Charged and oily side chains lay side by side at this site, posing a familiar chemical problem: how could a binder cover the oily groups without leaving charges stripped of water and short of partners? The target was an IrrE N-terminal-like domain-containing protein from Alphaproteobacteria, and the binder was a nanobody.

The target: MLDENISRASIPSRPRWDRARREADKLTEPYAKPPIPVHRIAEQSGVDVIFADFGRHAQTVSGFCDFKGAKLYVNRKDNTDRQSFTIAHELGHWILHRELFIAFPDRYPVLPRISAPNKADPLEKEANHFAAHLLVPDRLLSPIRNAAVPALARAFGVSATMMGFRVRNE

The starting nanobody: QGQLVESGGGLVQPGGSLRLSCADAGDNFSNYDMAWYRQAPGKERELVARIFRFGPTDYADFVKGRFTISRDNAKSTLYLQMNSLKPEDTAMYYCAREEGPRGKYKYWGQGTRVTVSA

The two are predicted to dock like this:
Amino acid sequence: MLDENISRASIPSRPRWDRARREADKLTEPYAKPPIPVHRIAEQSGVDVIFADFGRHAQTVSGFCDFKGAKLYVNRKDNTDRQSFTIAHELGHWILHRELFIAFPDRYPVLPRISAPNKADPLEKEANHFAAHLLVPDRLLSPIRNAAVPALARAFGVSATMMGFRVRNE
Amino acid sequence: QGQLVESGGGLVQPGGSLRLSCADAGDNFSNYDMAWYRQAPGKERELVARIFRFGPTDYADFVKGRFTISRDNAKSTLYLQMNSLKPEDTAMYYCAREEGPRGKYKYWGQGTRVTVSA
């Protein structure tokens, strides 16, 4: 039976950086070269990836996850690199936060998160850290780390901005 | 399992408009993905539009901005606003409640007929 003692006290006050990285590394281990097939990994993790129109939110929302429905919505109008990051980010929530978000729906409602995500939120920081390591695993980056950032970004299928942050932050 | 009852079909001239409705008699409408399909004589049933339970939508390419799917969860009702109608839009239109991966499990209404006279 599921542990019914999940409480607000179990909500992390600080990002669990090592856990986010380790969970991303588990998912990328079978892949020997970039780019990482993030769409396939998400579906193999039990979530359907859906590219859809967001209506009046199309200019402000990149995506969100319906945890009970196991659906990951991605803005159809975003470019490929942004879509890949969105998939990786929301998969981070699926892997790391699904039980918490289901247990506390009043605190973690779907609609407010899709409008204005709180970047200071430890859970958002965990999802971003997960996404960065999923798309750009250390084991694949390390041998070629000294290459130019634009070349690395193309090889891994991510934006140059994201790759710049990834290279500086390990 | 709640019945799905479509209405709003009829005869309309090319360029005209119709608004289709689909009332869901069930008690769990807000938790389903909903879709409109159509079937012209001699053709296979094809997707027109889908609206997911949290609001994102997906349209068939032939819609080209002419139709708008929407839902009113308080009334348990799905809508299809159809503008700039063409003779090739003539078909039976079906409401569907969808479940499972990629909408694999579908529950159909009885359909409403749309005829666009040339």

Every binding verdict here came from scoring the interface of a predicted structure, so neither structures nor outcomes were measured. Residues were numbered sequentially along each chain, not by an antibody scheme.

## Candidate 1: position 56

Our story began in the nanobody's CDR2 loop. Following mutation of Pro56 to Tyr, the complex showed impaired predicted binding. Neither version could be placed reliably on the target, so contacts offered no explanation, and the starting nanobody remained the working design.

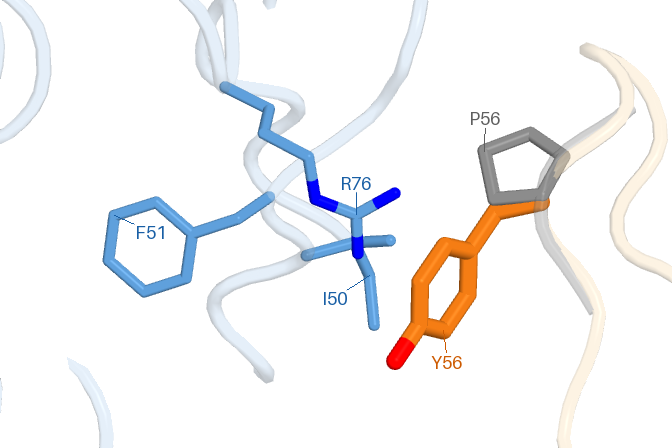
Pro56 (old side chain, gray) to Tyr (new, orange) near target Ile50, Phe51 and Arg76 (blue), with the old binder laid onto the new pose. Only one of the repeated predictions is pictured each time, with dashes for its possible hydrogen bonds; the text goes by what most predictions agree on, which may be fewer bonds.

## Candidate 2: positions 52 and 102

The mutant combining Phe52 to Glu in CDR2 with Arg102 to Tyr in CDR3 was expected to bind less avidly than the working design. Its placement was still uncertain, and neither mutation could be blamed alone.

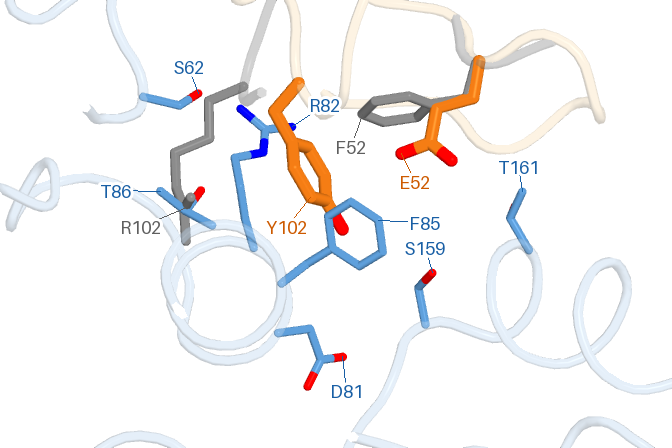
Phe52 to Glu and Arg102 to Tyr, overlaid in the new pose near target Asp81, Arg82 and Phe85.

## Candidate 3: position 54

For Phe54 to Trp in CDR2, predicted binding went down. Enlarging the ring still yielded no trustworthy pose to interpret.

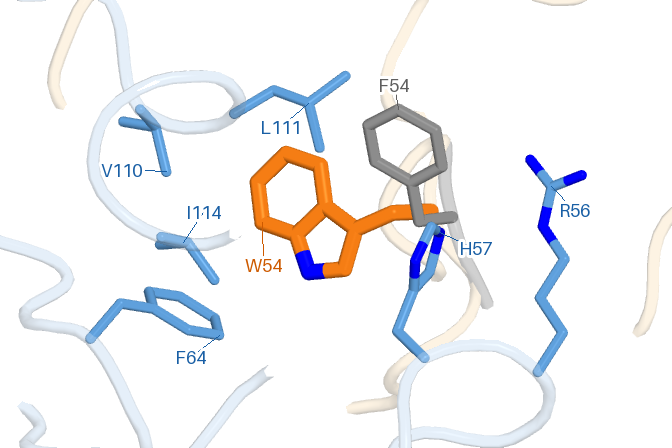
Phe54 to Trp, overlaid in the new pose near target Phe64, Val110 and Leu111.

## Candidate 4: positions 57 and 102

Following Thr57 to Tyr in CDR2 and Arg102 to Lys in CDR3, the complex showed greatly improved predicted binding. Now we had a credible pose. Tyr57 lay against target Asp53 and Gly55 and made a backbone-to-backbone hydrogen bond with that aspartate. Lys102 formed salt bridges with target Glu43, in a helix, and Asp48, in a strand, also resting against Asp48 and hydrogen-bonding to it through its own backbone. This candidate alone could not divide the credit, and both mutations entered the working design.

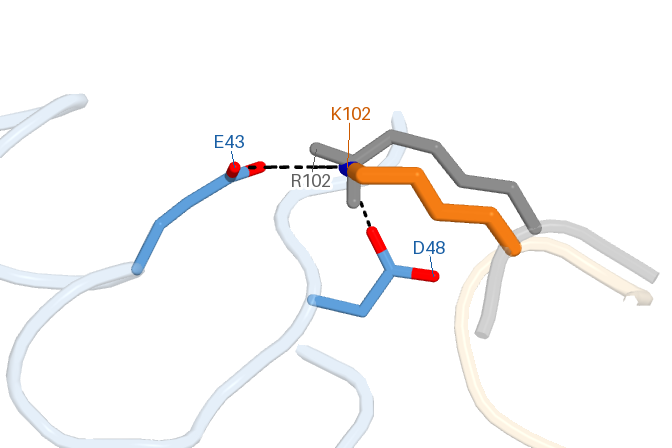
Arg102 to Lys beside target Glu43 and Asp48.

## Candidate 5: position 102

The Lys102 to His mutant was expected to bind far less avidly than the working design. The pose became uncertain again. Histidine, shorter and mostly uncharged at neutral pH, probably could not replace lysine's bridges to the two target acids.

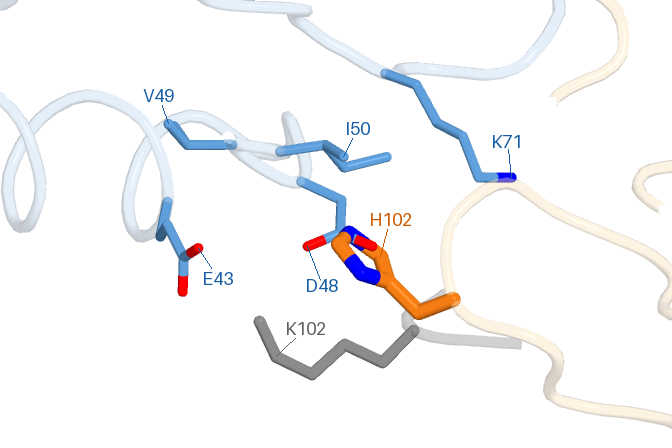
Lys102 to His, laid onto the earlier pose near target Glu43, Asp48 and Lys71.

## Candidate 6: position 102

With Lys102 back to Arg, the direction of predicted binding was downward. Arginine kept both salt bridges, the backbone hydrogen bond and the packing, so the contacts did not explain the loss. The reversal did tell us that lysine had earned part of the earlier gain.

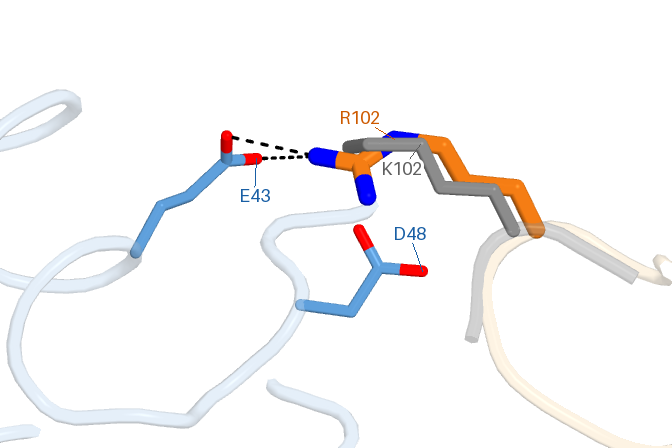
Lys102 to Arg beside target Glu43 and Asp48.

## Candidate 7: positions 33 and 58

After Asp33 to Thr in CDR1 and Asp58 to Tyr in CDR2, the modelled complex showed impaired binding. Asp33 had formed a salt bridge with target Lys71, which threonine only grazed. Asp58 had bridged to target Arg76 while sitting near the like charge of target Asp53; tyrosine merely brushed those two and target Phe51. Either lost bridge might have mattered, and both mutations were dropped.

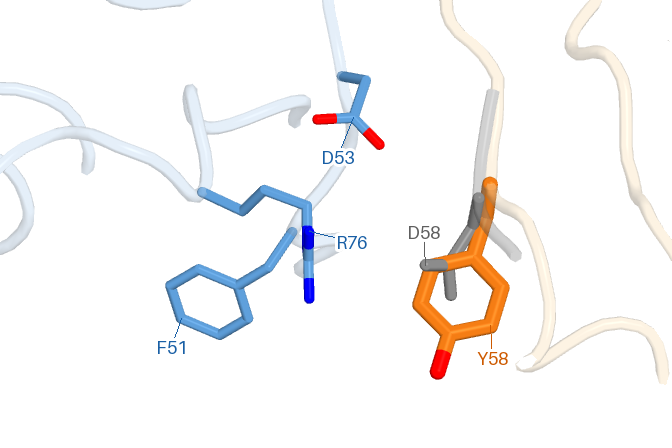
Asp58 to Tyr near target Phe51, Asp53 and Arg76.

## Candidate 8: position 58

The Asp58 to Asn mutant was predicted to bind more avidly than the working design. The neutral amide gave up the salt bridge to target Arg76, but removed the repulsion with target Asp53 and hydrogen-bonded to the backbone of target Phe51. Apparently that trade paid, and Asn58 was carried forward.

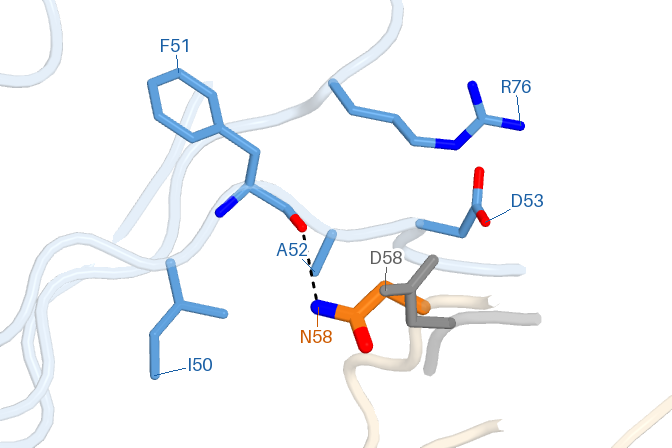
Asp58 to Asn near target Phe51, Asp53 and Arg76.

## Candidate 9: position 54

For the binder's Phe54 to Val, predicted binding hardly moved. The ring had lain against target Phe64, Asp66 and Val110, while valine met target Phe64 and Tyr73. A smaller hydrophobic group seemed sufficient, but the working design kept phenylalanine.

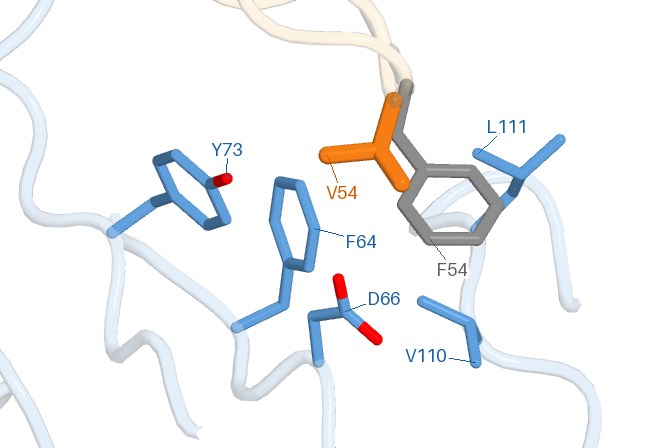
Phe54 to Val among target Phe64, Asp66, Tyr73 and Val110.

## Candidate 10: position 100

Following Gly100 to Gln in CDR3, the complex showed weaker computed binding. Both residues only skimmed target Lys71, but nearby, binder Lys102 lost its salt bridge to target Glu43 and its backbone hydrogen bond to target Asp48. Glycine may have allowed the loop shape that positioned Lys102, and it stayed.

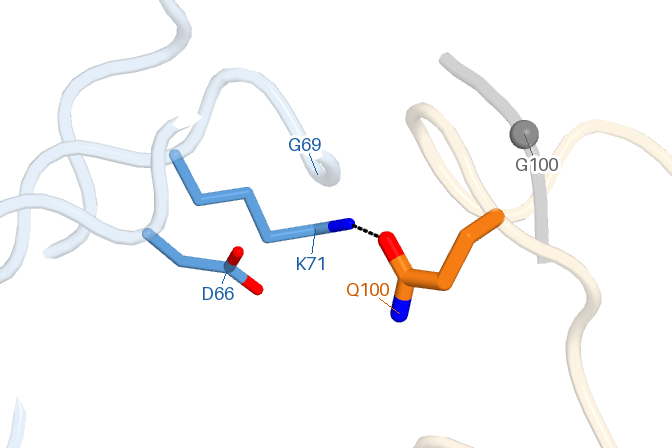
Gly100 to Gln, overlaid in the new pose near target Asp66, Gly69 and Lys71.

## Candidate 11: position 57

The Tyr57 to Thr mutant was expected to bind less avidly than the working design. The backbone hydrogen bond with target Asp53 survived, but packing against target Asp53 and Gly55 disappeared. So tyrosine contributed in its own right, probably through the surface its ring covered.

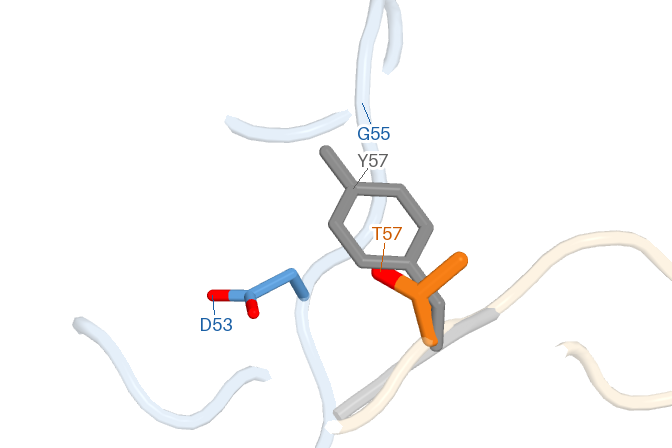
Tyr57 to Thr beside target Asp53 and Gly55.

## Candidate 12: position 103

With Gly103 to Asn in CDR3, predicted binding went up. Glycine had made no consistent contact, and asparagine scarcely reached target Lys71. However, the backbone of binder Gly100 gained a hydrogen bond to that lysine, suggesting an indirect benefit through loop shape. Asn103 joined the working design.

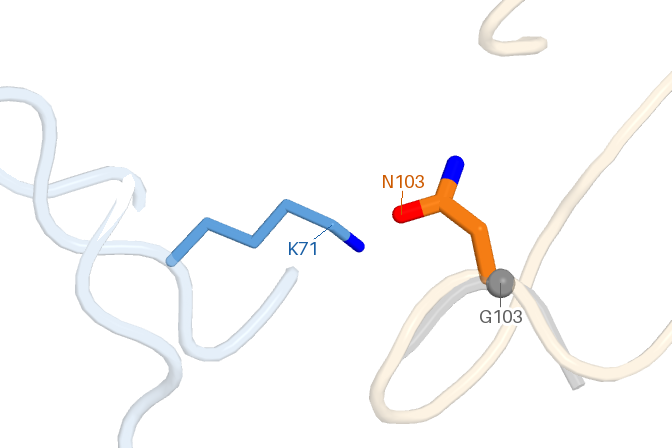
Gly103 to Asn near target Lys71.

## Candidate 13: position 56

Following Pro56 to Val, the complex showed essentially unchanged predicted binding. Valine preserved proline's contacts with target Phe54, Phe64 and Tyr73 and added target Ala52, while the binder's own Phe54 also reached that tyrosine. Either compact, nonpolar residue seemed to suit this aromatic patch, and proline stayed.

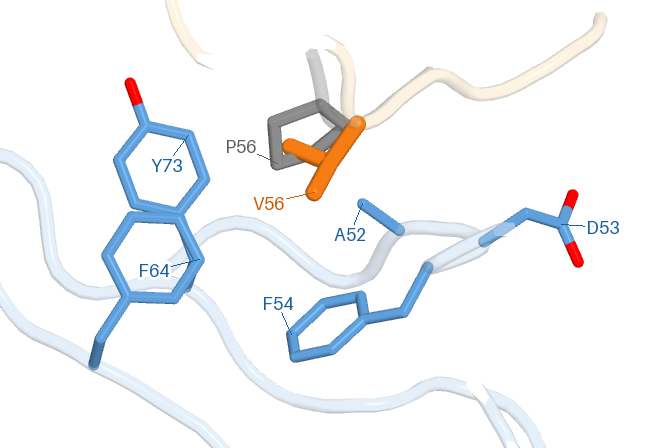
Pro56 to Val among target Ala52, Phe54, Phe64 and Tyr73.

## Candidate 14: position 57

The Tyr57 to Asp mutant was predicted to bind far less avidly than the working design. Where tyrosine had held target Asp53 and Gly55, aspartate made no lasting contact, and the pose shifted. Despite some new packing elsewhere, binder Pro56 left target Phe54 and Phe64, and binder Asn58 lost its hydrogen bond. Repulsion from target Asp53 plausibly made this costlier than losing the ring to threonine.

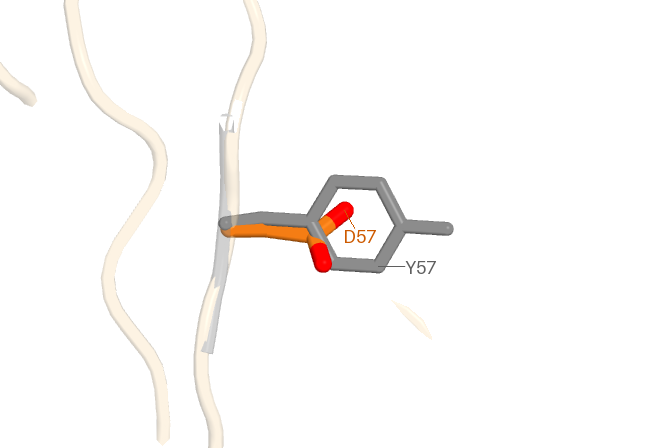
Tyr57 to Asp, overlaid in the new pose with no target residue close enough to draw.

## Candidate 15: position 33

For Asp33 to Gln, predicted binding fell steeply. The salt bridge with target Lys71 gave way to a hydrogen bond with target Tyr73, and the nanobody moved. CDR3 gained contacts with target Lys68 and Gly69, but CDR2 lost packing against target Phe54, Phe64 and Asp66. The charge pair had probably helped hold the pose, and Asp33 was retained.

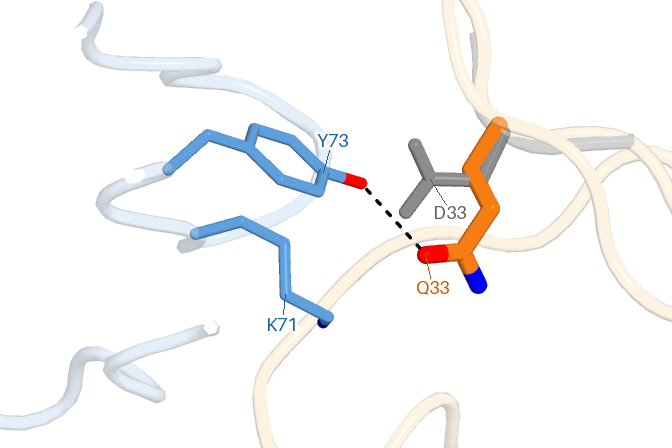
Asp33 to Gln, overlaid in the new pose near target Lys71 and Tyr73.

## Candidate 16: position 102

After Lys102 to Tyr, the modelled complex showed severely impaired binding. No dependable pose remained. As with histidine, the likely cause was removal of the positive charge facing target Glu43 and Asp48.

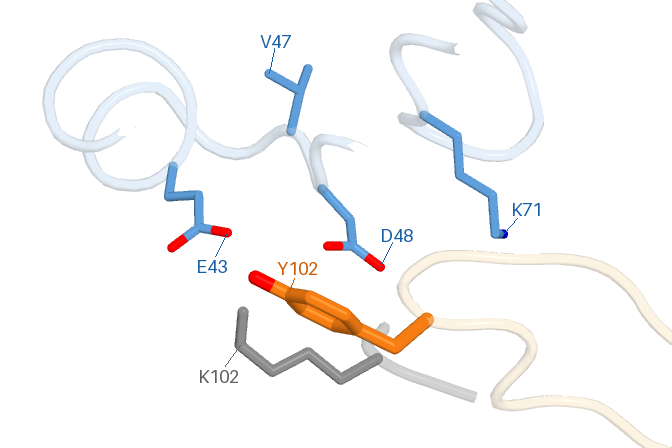
Lys102 to Tyr near target Glu43, Val47, Asp48 and Lys71.

## Candidate 17: position 56

The Pro56 to Ser mutant was expected to bind far less avidly than the working design. Proline had nestled into the target's aromatic patch, whereas serine only brushed target Ala52 and Tyr73. The pose shifted, bringing new contacts elsewhere but costing binder Tyr57 its hydrogen bond and packing. Serine was probably too small and polar for this spot.

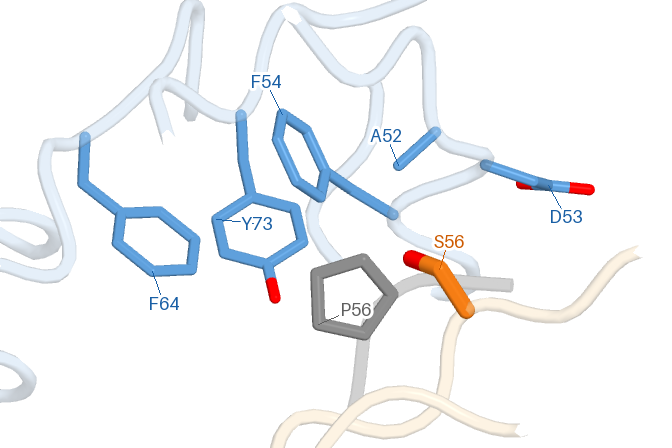
Pro56 to Ser near target Ala52, Phe54, Phe64 and Tyr73.

## What the predictions favored

The best design overall carried Thr57 to Tyr, Asp58 to Asn, Arg102 to Lys and Gly103 to Asn. Its interface was confidently modelled, and its predicted binding was far better than at the start.

Its sequence: QGQLVESGGGLVQPGGSLRLSCADAGDNFSNYDMAWYRQAPGKERELVARIFRFGPYNYADFVKGRFTISRDNAKSTLYLQMNSLKPEDTAMYYCAREEGPKNKYKYWGQGTRVTVSA

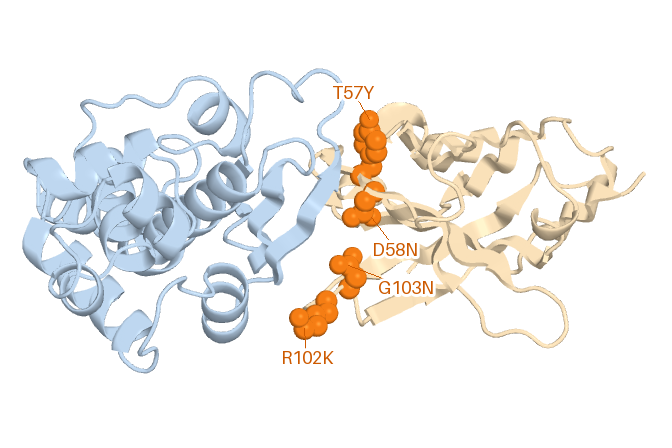
The final complex, with the target pale blue, the binder pale orange and side chains changed from the start as orange spheres.

So what did this target want? The predictions favored complementary charges around a nonpolar center. Binder Asp33 paired with target Lys71, and binder Lys102, preferred over arginine, paired with target Glu43 and Asp48. Binder Arg53 bridged to target Asp66, though it was never varied.

Against the target's aromatic patch, they favored proline or valine at binder position 56 and phenylalanine or valine at 54. Binder Phe52 covered target Ile50, Lys71 and Tyr73, but was never tested alone. Beside target Asp53, they favored a tyrosine ring at 57 and a neutral amide at 58, and in CDR3, glycine at 100 and asparagine at 103.

Above all, the predictions argued against removing the binder's charge at 33 or 102, putting a small polar residue at 56, or placing an acid at 57, next to the target's Asp53.